Student: How does a binder grip an exposed strand edge, where backbone groups need hydrogen-bond partners and hydrophobic side chains lie among lysines? That is the problem posed by this J domain-containing protein from Pentapetalae.

The target is: MGAGDYYKILKVNRNASDEELKRAYKRLAMKWHPDKNHQHQLVTKEEAEAKFKQVSEAYDVLSDPKKRQIYDFYGQYPLNSMKEKEEKGDGVVRVSNSEKVGVVERKLVCTLEELYKGCKKKLKISRTVHHEFGKLKTEEEVLKIDIKPGWKKGTKITFPGKGNQEAQASAPDDLIFVVDEKPHALFKRDGNDLVVTQKILLVEALVGKTLNLTTLDGRELRIQVTDVVKPKFVLVVPNEGMPISKELGKKGNLRIKFDVMFPSRLTTQQKYELKRILSNTDE

The starting minibinder is: MEESELLSEEIYELENGNGARVVMRLYRYPDGQIMFKFIVFDLETGEVKEENMIYFQLEQLETFKERAKELIKIVNEEIFEKMVKVLE

Structure prediction before any mutation:
Amino acid sequence: MGAGDYYKILKVNRNASDEELKRAYKRLAMKWHPDKNHQHQLVTKEEAEAKFKQVSEAYDVLSDPKKRQIYDFYGQYPLNSMKEKEEKGDGVVRVSNSEKVGVVERKLVCTLEELYKGCKKKLKISRTVHHEFGKLKTEEEVLKIDIKPGWKKGTKITFPGKGNQEAQASAPDDLIFVVDEKPHALFKRDGNDLVVTQKILLVEALVGKTLNLTTLDGRELRIQVTDVVKPKFVLVVPNEGMPISKELGKKGNLRIKFDVMFPSRLTTQQKYELKRILSNTDE
Amino acid sequence: MEESELLSEEIYELENGNGARVVMRLYRYPDGQIMFKFIVFDLETGEVKEENMIYFQLEQLETFKERAKELIKIVNEEIFEKMVKVLE
């Protein structure tokens, strides 16, 4: 298994306590510390530095309860695991994690219509970068993002070096946008499907109704509800969900749920007629 | 309307964990901007687990490679280098 198993790197059990992790880290960090003379250990200085970095990365992830929880759940999936920039004034490798590049993620809010049809967005950004003689300068730029049909919440778009430059940084940070979905008045998205709840009258639930819905691309969709709408009934309309980003021309389904509205009062005559009609179906 | 051109595509599968299919694509726009698309699919369900794009200009090629490798460290670097060779 490779270098991605942090518990093996620290030589501890997967259920190791914080103190066990700390003791393991201290022991291994001392063993592989770059300031040690490794000539007597049958390893090169470069190998010792690699070991030290592995130990430090493992401890950084496992010593933070949030990072450990994520690591235990996802295993080796990327978690920003790649940052270990060291600043060395004295030859000591300092991996704290880094003091991490200050990457700022911004939400890119999209409507379901935009995610359905695709669109091109032009975003004007402003950033602070270094200029001549150490001065700071504000720069503006228009970035273009080509949103494709079927993009989902959580899709990331990175523009390397288009973020702010911290005063002591040698290069600007990356600018990252993360797609977010604006709530829609009619539809909710569930993966590749669209879900809509329709309010109908009790009489319509019993005798039927034609629904008219405007799709995300502006079409009028007429749907016949012919079955008696029972509790938890869902009407599935194939191929009227969101586009599937992997398959050209294919879409998920539209799922229609019903909120049946009961009358608040019935007259004695109405009760009589309903009892007469509906008692025949009890047989 | 600007149309992109697909320059390169690499698809491969990972057996780590639940199993995944990785798709990497490079596109070029008429104004010279390049977009790298990285998608991870769950191998059992086919659902998209992760989708990332990196937009860059050709003069940023080395910066792009560095950022992409950080993003896709669970990916075979040999396949990635093969894919981006089209930009050279």

Tutor: The binder pairs its fourth strand with that edge, through backbone hydrogen bonds to target K156 and T158. It has 88 residues, so every residue we discuss numbered above that is the target's. All the structures and binding outcomes here are computed, not measured.

Student: Does M53→V + Y55→I + L71→A weaken binding?

Tutor: No, it is predicted to strengthen it greatly, and this design becomes the current lead. On strand 4, V53 keeps methionine's contacts with W151 and I157 but leaves T155. I55 gives up tyrosine's hydrogen bond to the D146 backbone and adds I145 to its packing against I157 and F159. Beta-branched side chains favor strands and may fit this hydrophobic patch better. But helix position 71, off the interface, changes too, and the binder shifts, so no single substitution earns the credit.

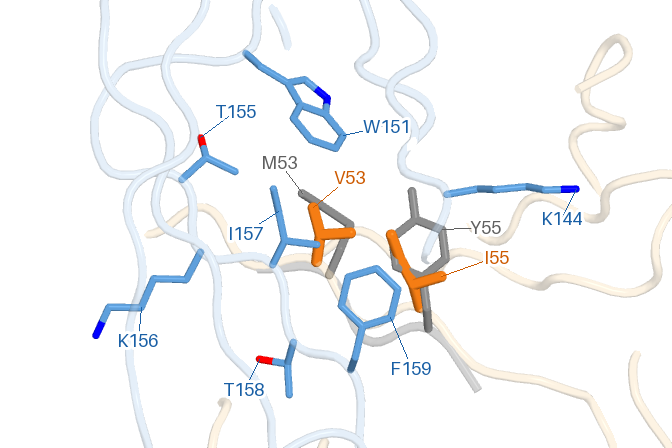
Y55→I and M53→V near target W151, I157 and F159, with old side chains gray, new ones orange and target residues blue. Throughout, dashed lines are the polar contacts of just the one model drawn; the text goes by what most predictions agree on, which may be fewer bonds.

Student: I need a binder at least as good as the current lead. Does E51→Y + V53→F + I54→Q clear that bar?

Tutor: No, it is predicted to fall far short. In the lead, E51 touches T155 and hydrogen-bonds to S245, V53 meets W151 and I157, and I54 rests on P160. Two new aromatic rings may crowd the paired strand, but this design cannot be placed reliably, so its contacts are unknown.

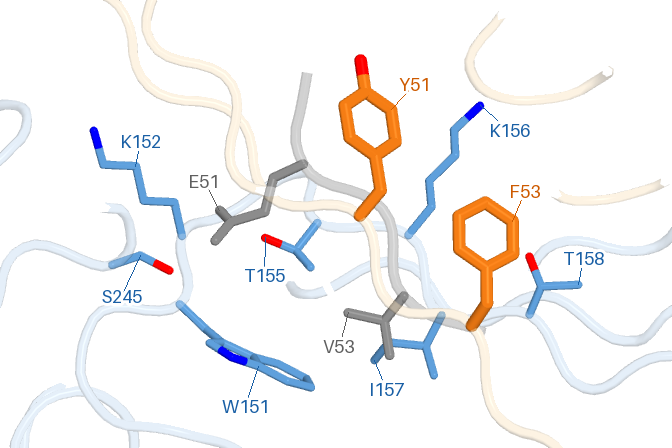
V53→F and E51→Y laid onto the lead's pose, near target W151, T155, I157 and S245.

Student: Is G19→W + K37→Y + E66→L worth synthesizing if my goal is tighter binding?

Tutor: Likely yes: predicted binding improves, and all three carry forward. On strand 3, Y37 lies against W151 as lysine did, and removing a positive charge near target K148 may help. Loop position 19 and helix position 66 make no lasting target contact before or after, so the contacts leave the gain largely unexplained.

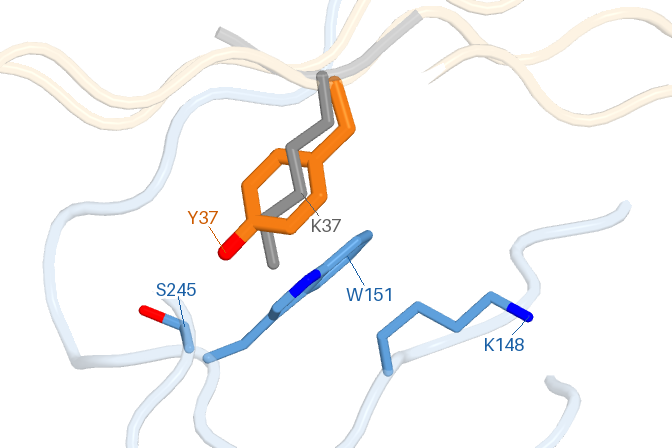
K37→Y beside target K148, W151 and S245.

Student: Is E3→W + V53→W + I54→F an improvement over the current lead?

Tutor: No, it is a large predicted step backward, with no dependable binding arrangement. Loop residue E3 has no stable contact to lose, whereas V53 and I54 sit against W151, I157 and P160. Bulky rings there may keep the two strands from pairing.

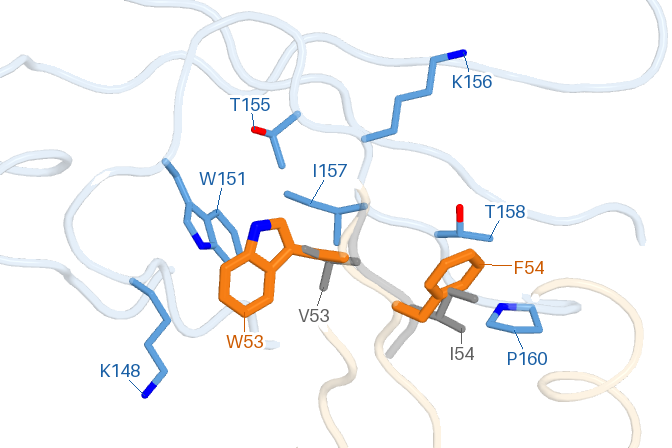
V53→W and I54→F laid onto the lead's pose, near target W151, I157 and P160.

Student: Is I54→R + I55→Y an upgrade?

Tutor: No, it is a predicted downgrade. R54 touches T158 instead of P160. Y55 regains its hydrogen bond to the D146 backbone but loses I145, and binder Q60 loses its bond to the P160 backbone. The added polar contact apparently cannot repay those losses.

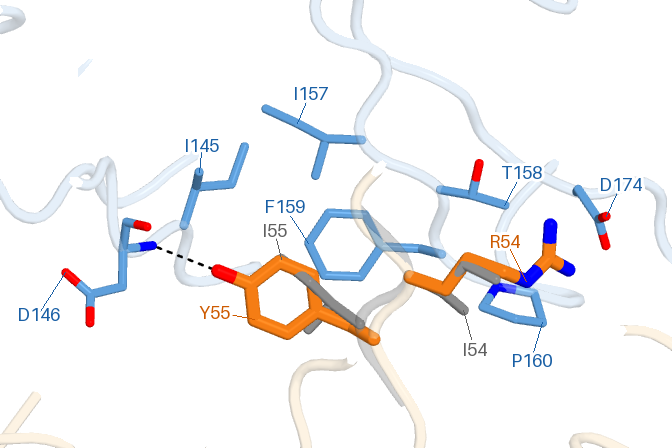
I55→Y and I54→R near target I145, D146, T158 and P160.

Student: Does Y29→W + M35→F weaken binding?

Tutor: Yes, in the prediction it does. On strand 2, W29 still touches D146 and reaches K120, but lacks tyrosine's hydrogen bond to D146. On strand 3, F35 keeps K148 but trades W151 for D146. Flexible methionine may nestle against the target's tryptophan more easily than a rigid ring can.

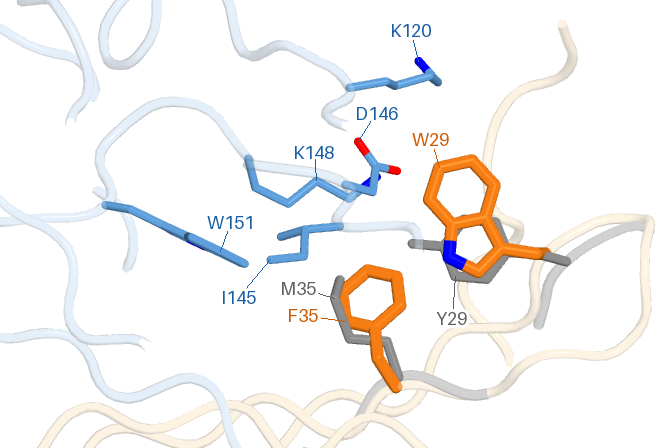
M35→F and Y29→W near target K120, D146, K148 and W151.

Student: Does Y29→L + R67→Q at least match the current lead?

Tutor: No, its computed binding falls far short. L29 touches D146 but has no hydroxyl to bond with it. On the helix, R67 lies against P160 and forms a salt bridge with D174, while neutral Q67 only grazes them. The binder also shifts, losing the salt bridge from D31 to K144. These polar links probably help hold it in place.

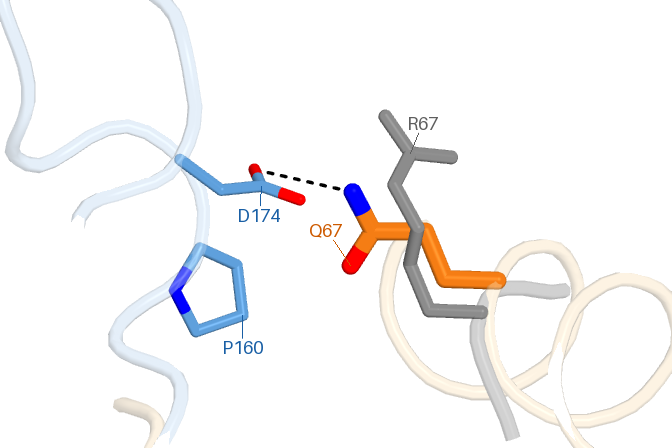
R67→Q near target P160 and D174, with the old binder laid onto the new pose.

Student: Is Q33→L + M35→W + E51→N worth making for tighter binding?

Tutor: No, it is expected to bind much worse. On strand 3, L33 cannot make glutamine's hydrogen bond to the K144 backbone, and W35 leaves K148 and W151 for I145 and D146. N51 keeps the strand pairing but bonds to T155 instead of S245. The binder shifts, perhaps to accommodate the tryptophan, and its R25 loses S245 and L248.

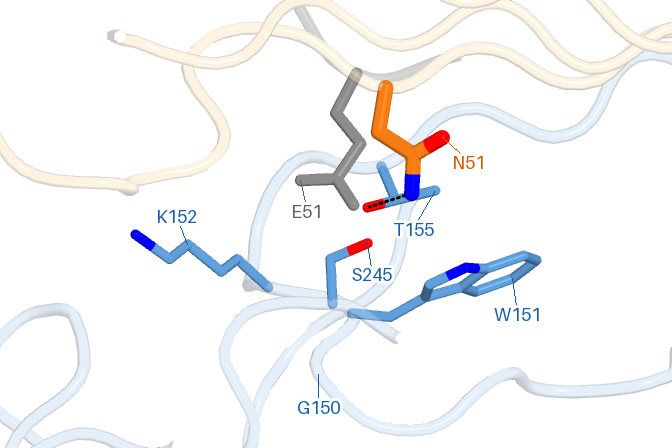
E51→N near target W151, T155 and S245.

Student: Does R25→H + E51→L + F56→Y improve on the current lead?

Tutor: No, it is a big step backward in the prediction, and no trustworthy complex emerges. In the lead, R25 on strand 2 touches L248, both R25 and E51 hydrogen-bond to S245, and F56 merely brushes P160. Histidine is shorter than arginine and leucine's side chain cannot hydrogen-bond, so losing the hold on S245 is a plausible cause.

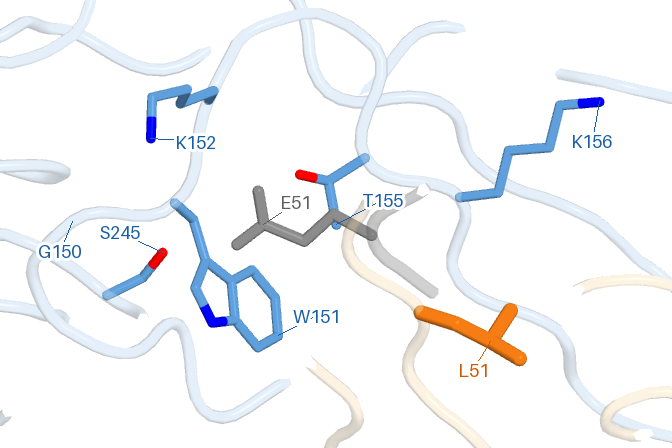
E51→L laid onto the lead's pose, near target T155, K156 and S245.

Student: Would F41→Q + E51→S + I55→V be an upgrade?

Tutor: No, it is a steep predicted downgrade. Its placement is too uncertain to give new contacts. In the lead, F41 on strand 3 leans on K246, E51 reaches S245, and I55 meets I145, I157 and F159. Each replacement is smaller and may fail to span the gap.

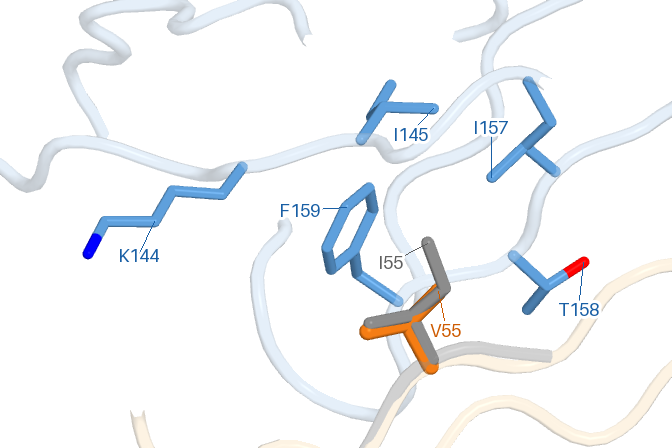
I55→V laid onto the lead's pose, near target I145, I157 and F159.

Student: Does Y37→Q + F41→I weaken binding?

Tutor: No, predicted binding strengthens, making this the current lead. Q37 exchanges tyrosine's packing against W151 for a hydrogen bond to S245, while I41 preserves the contact with K246. Binder S4 also gains a bond to K148. Another polar partner for the S245 loop may be the benefit, though neither substitution appears alone.

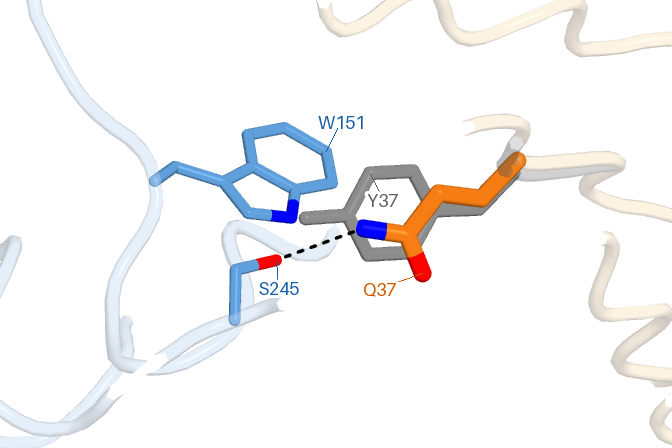
Y37→Q beside target W151 and S245.

Student: I need to match that lead or beat it. Does M1→G + I55→L + F56→L clear the bar?

Tutor: No, it is predicted to fall short. G1 loses methionine's contact with K120. L55 keeps F159 and the backbone bond to T158 but loses I145 and I157, although L56 now rests on P160. Leucine and isoleucine are the same size, which suggests that the position of the branch matters.

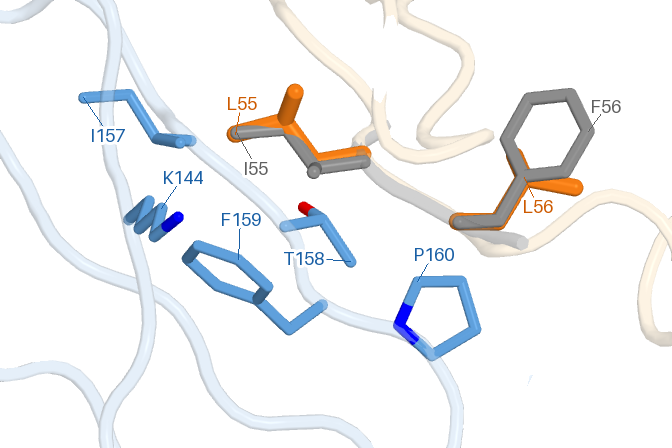
I55→L and F56→L near target I157, F159 and P160, with the old binder laid onto the new pose.

Student: Is M35→L + E51→S + I55→V worth synthesizing?

Tutor: No, it is expected to bind far worse. L35 retains W151 but loses K148, S51 bonds to T155 rather than S245, and V55 keeps F159 without I145 or I157. The backbone pairing survives, so it seems insufficient when the side chains reach less of the target.

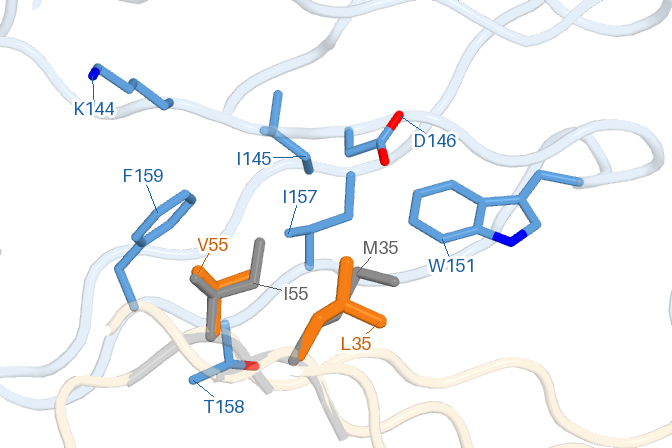
I55→V and M35→L near target I145, W151, I157 and F159.

Student: Is Q37→S + V53→F an improvement?

Tutor: No, modelled binding takes a large step backward. The shorter S37 loses the bond to S245. F53 keeps valine's contacts and adds T155, yet binder R25 loses S245, K246 and L248. The ring may wedge that loop away, or the serine may release it; an extra local contact can come with losses elsewhere.

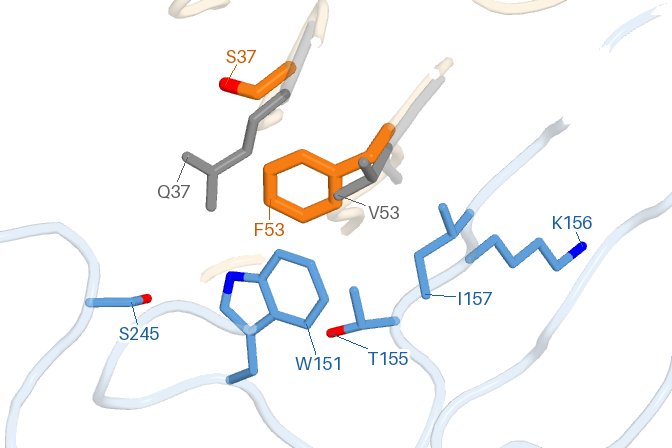
V53→F and Q37→S near target W151, T155, I157 and S245.

Student: Is E2→R + I55→M an upgrade over the current lead?

Tutor: No, it is a predicted downgrade. Loop residue R2 lies against K120, which glutamate only skims, but D31 loses its salt bridge to K144. M55 holds F159 while losing I145 and I157, again suggesting that hydrophobicity needs a matching shape.

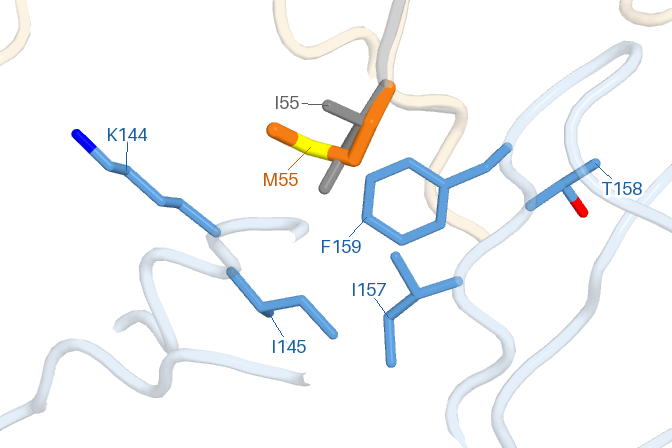
I55→M near target K144, I145, I157 and F159.

Student: Which design is best overall?

Tutor: The one carrying M53→V + Y55→I + L71→A + G19→W + E66→L + K37→Q + F41→I, which is predicted to bind far better than the start.

Its sequence is: MEESELLSEEIYELENGNWARVVMRLYRYPDGQIMFQFIVIDLETGEVKEENVIIFQLEQLETFKLRAKEAIKIVNEEIFEKMVKVLE

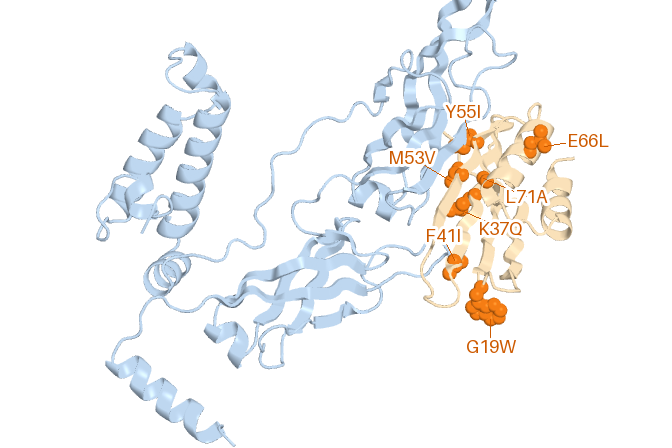
The whole final complex, with the target pale blue, the binder pale orange and side chains that differ from the start as orange spheres.

Student: What does this target want from a binder?

Tutor: The substitutions come in groups, so each preference is an inference. The predictions favor a paired fourth strand with beta-branched hydrophobic side chains: V53 against W151 and I157, I54 on P160, and I55 reaching I145, I157 and F159. Beside it, they favor flexible M35 across K148 and W151, and a hydrophobic residue at 41 against K246.

Around that core, they favor polar side chains long enough to reach their partners: R25, Q37 and E51 for S245, Y29 for D146, D31 and Q33 for K144, and R67 for D174. They disfavor designs with aromatic rings at 35 or 53, replacements for isoleucine at 55, or shorter or nonpolar side chains in place of those polar links.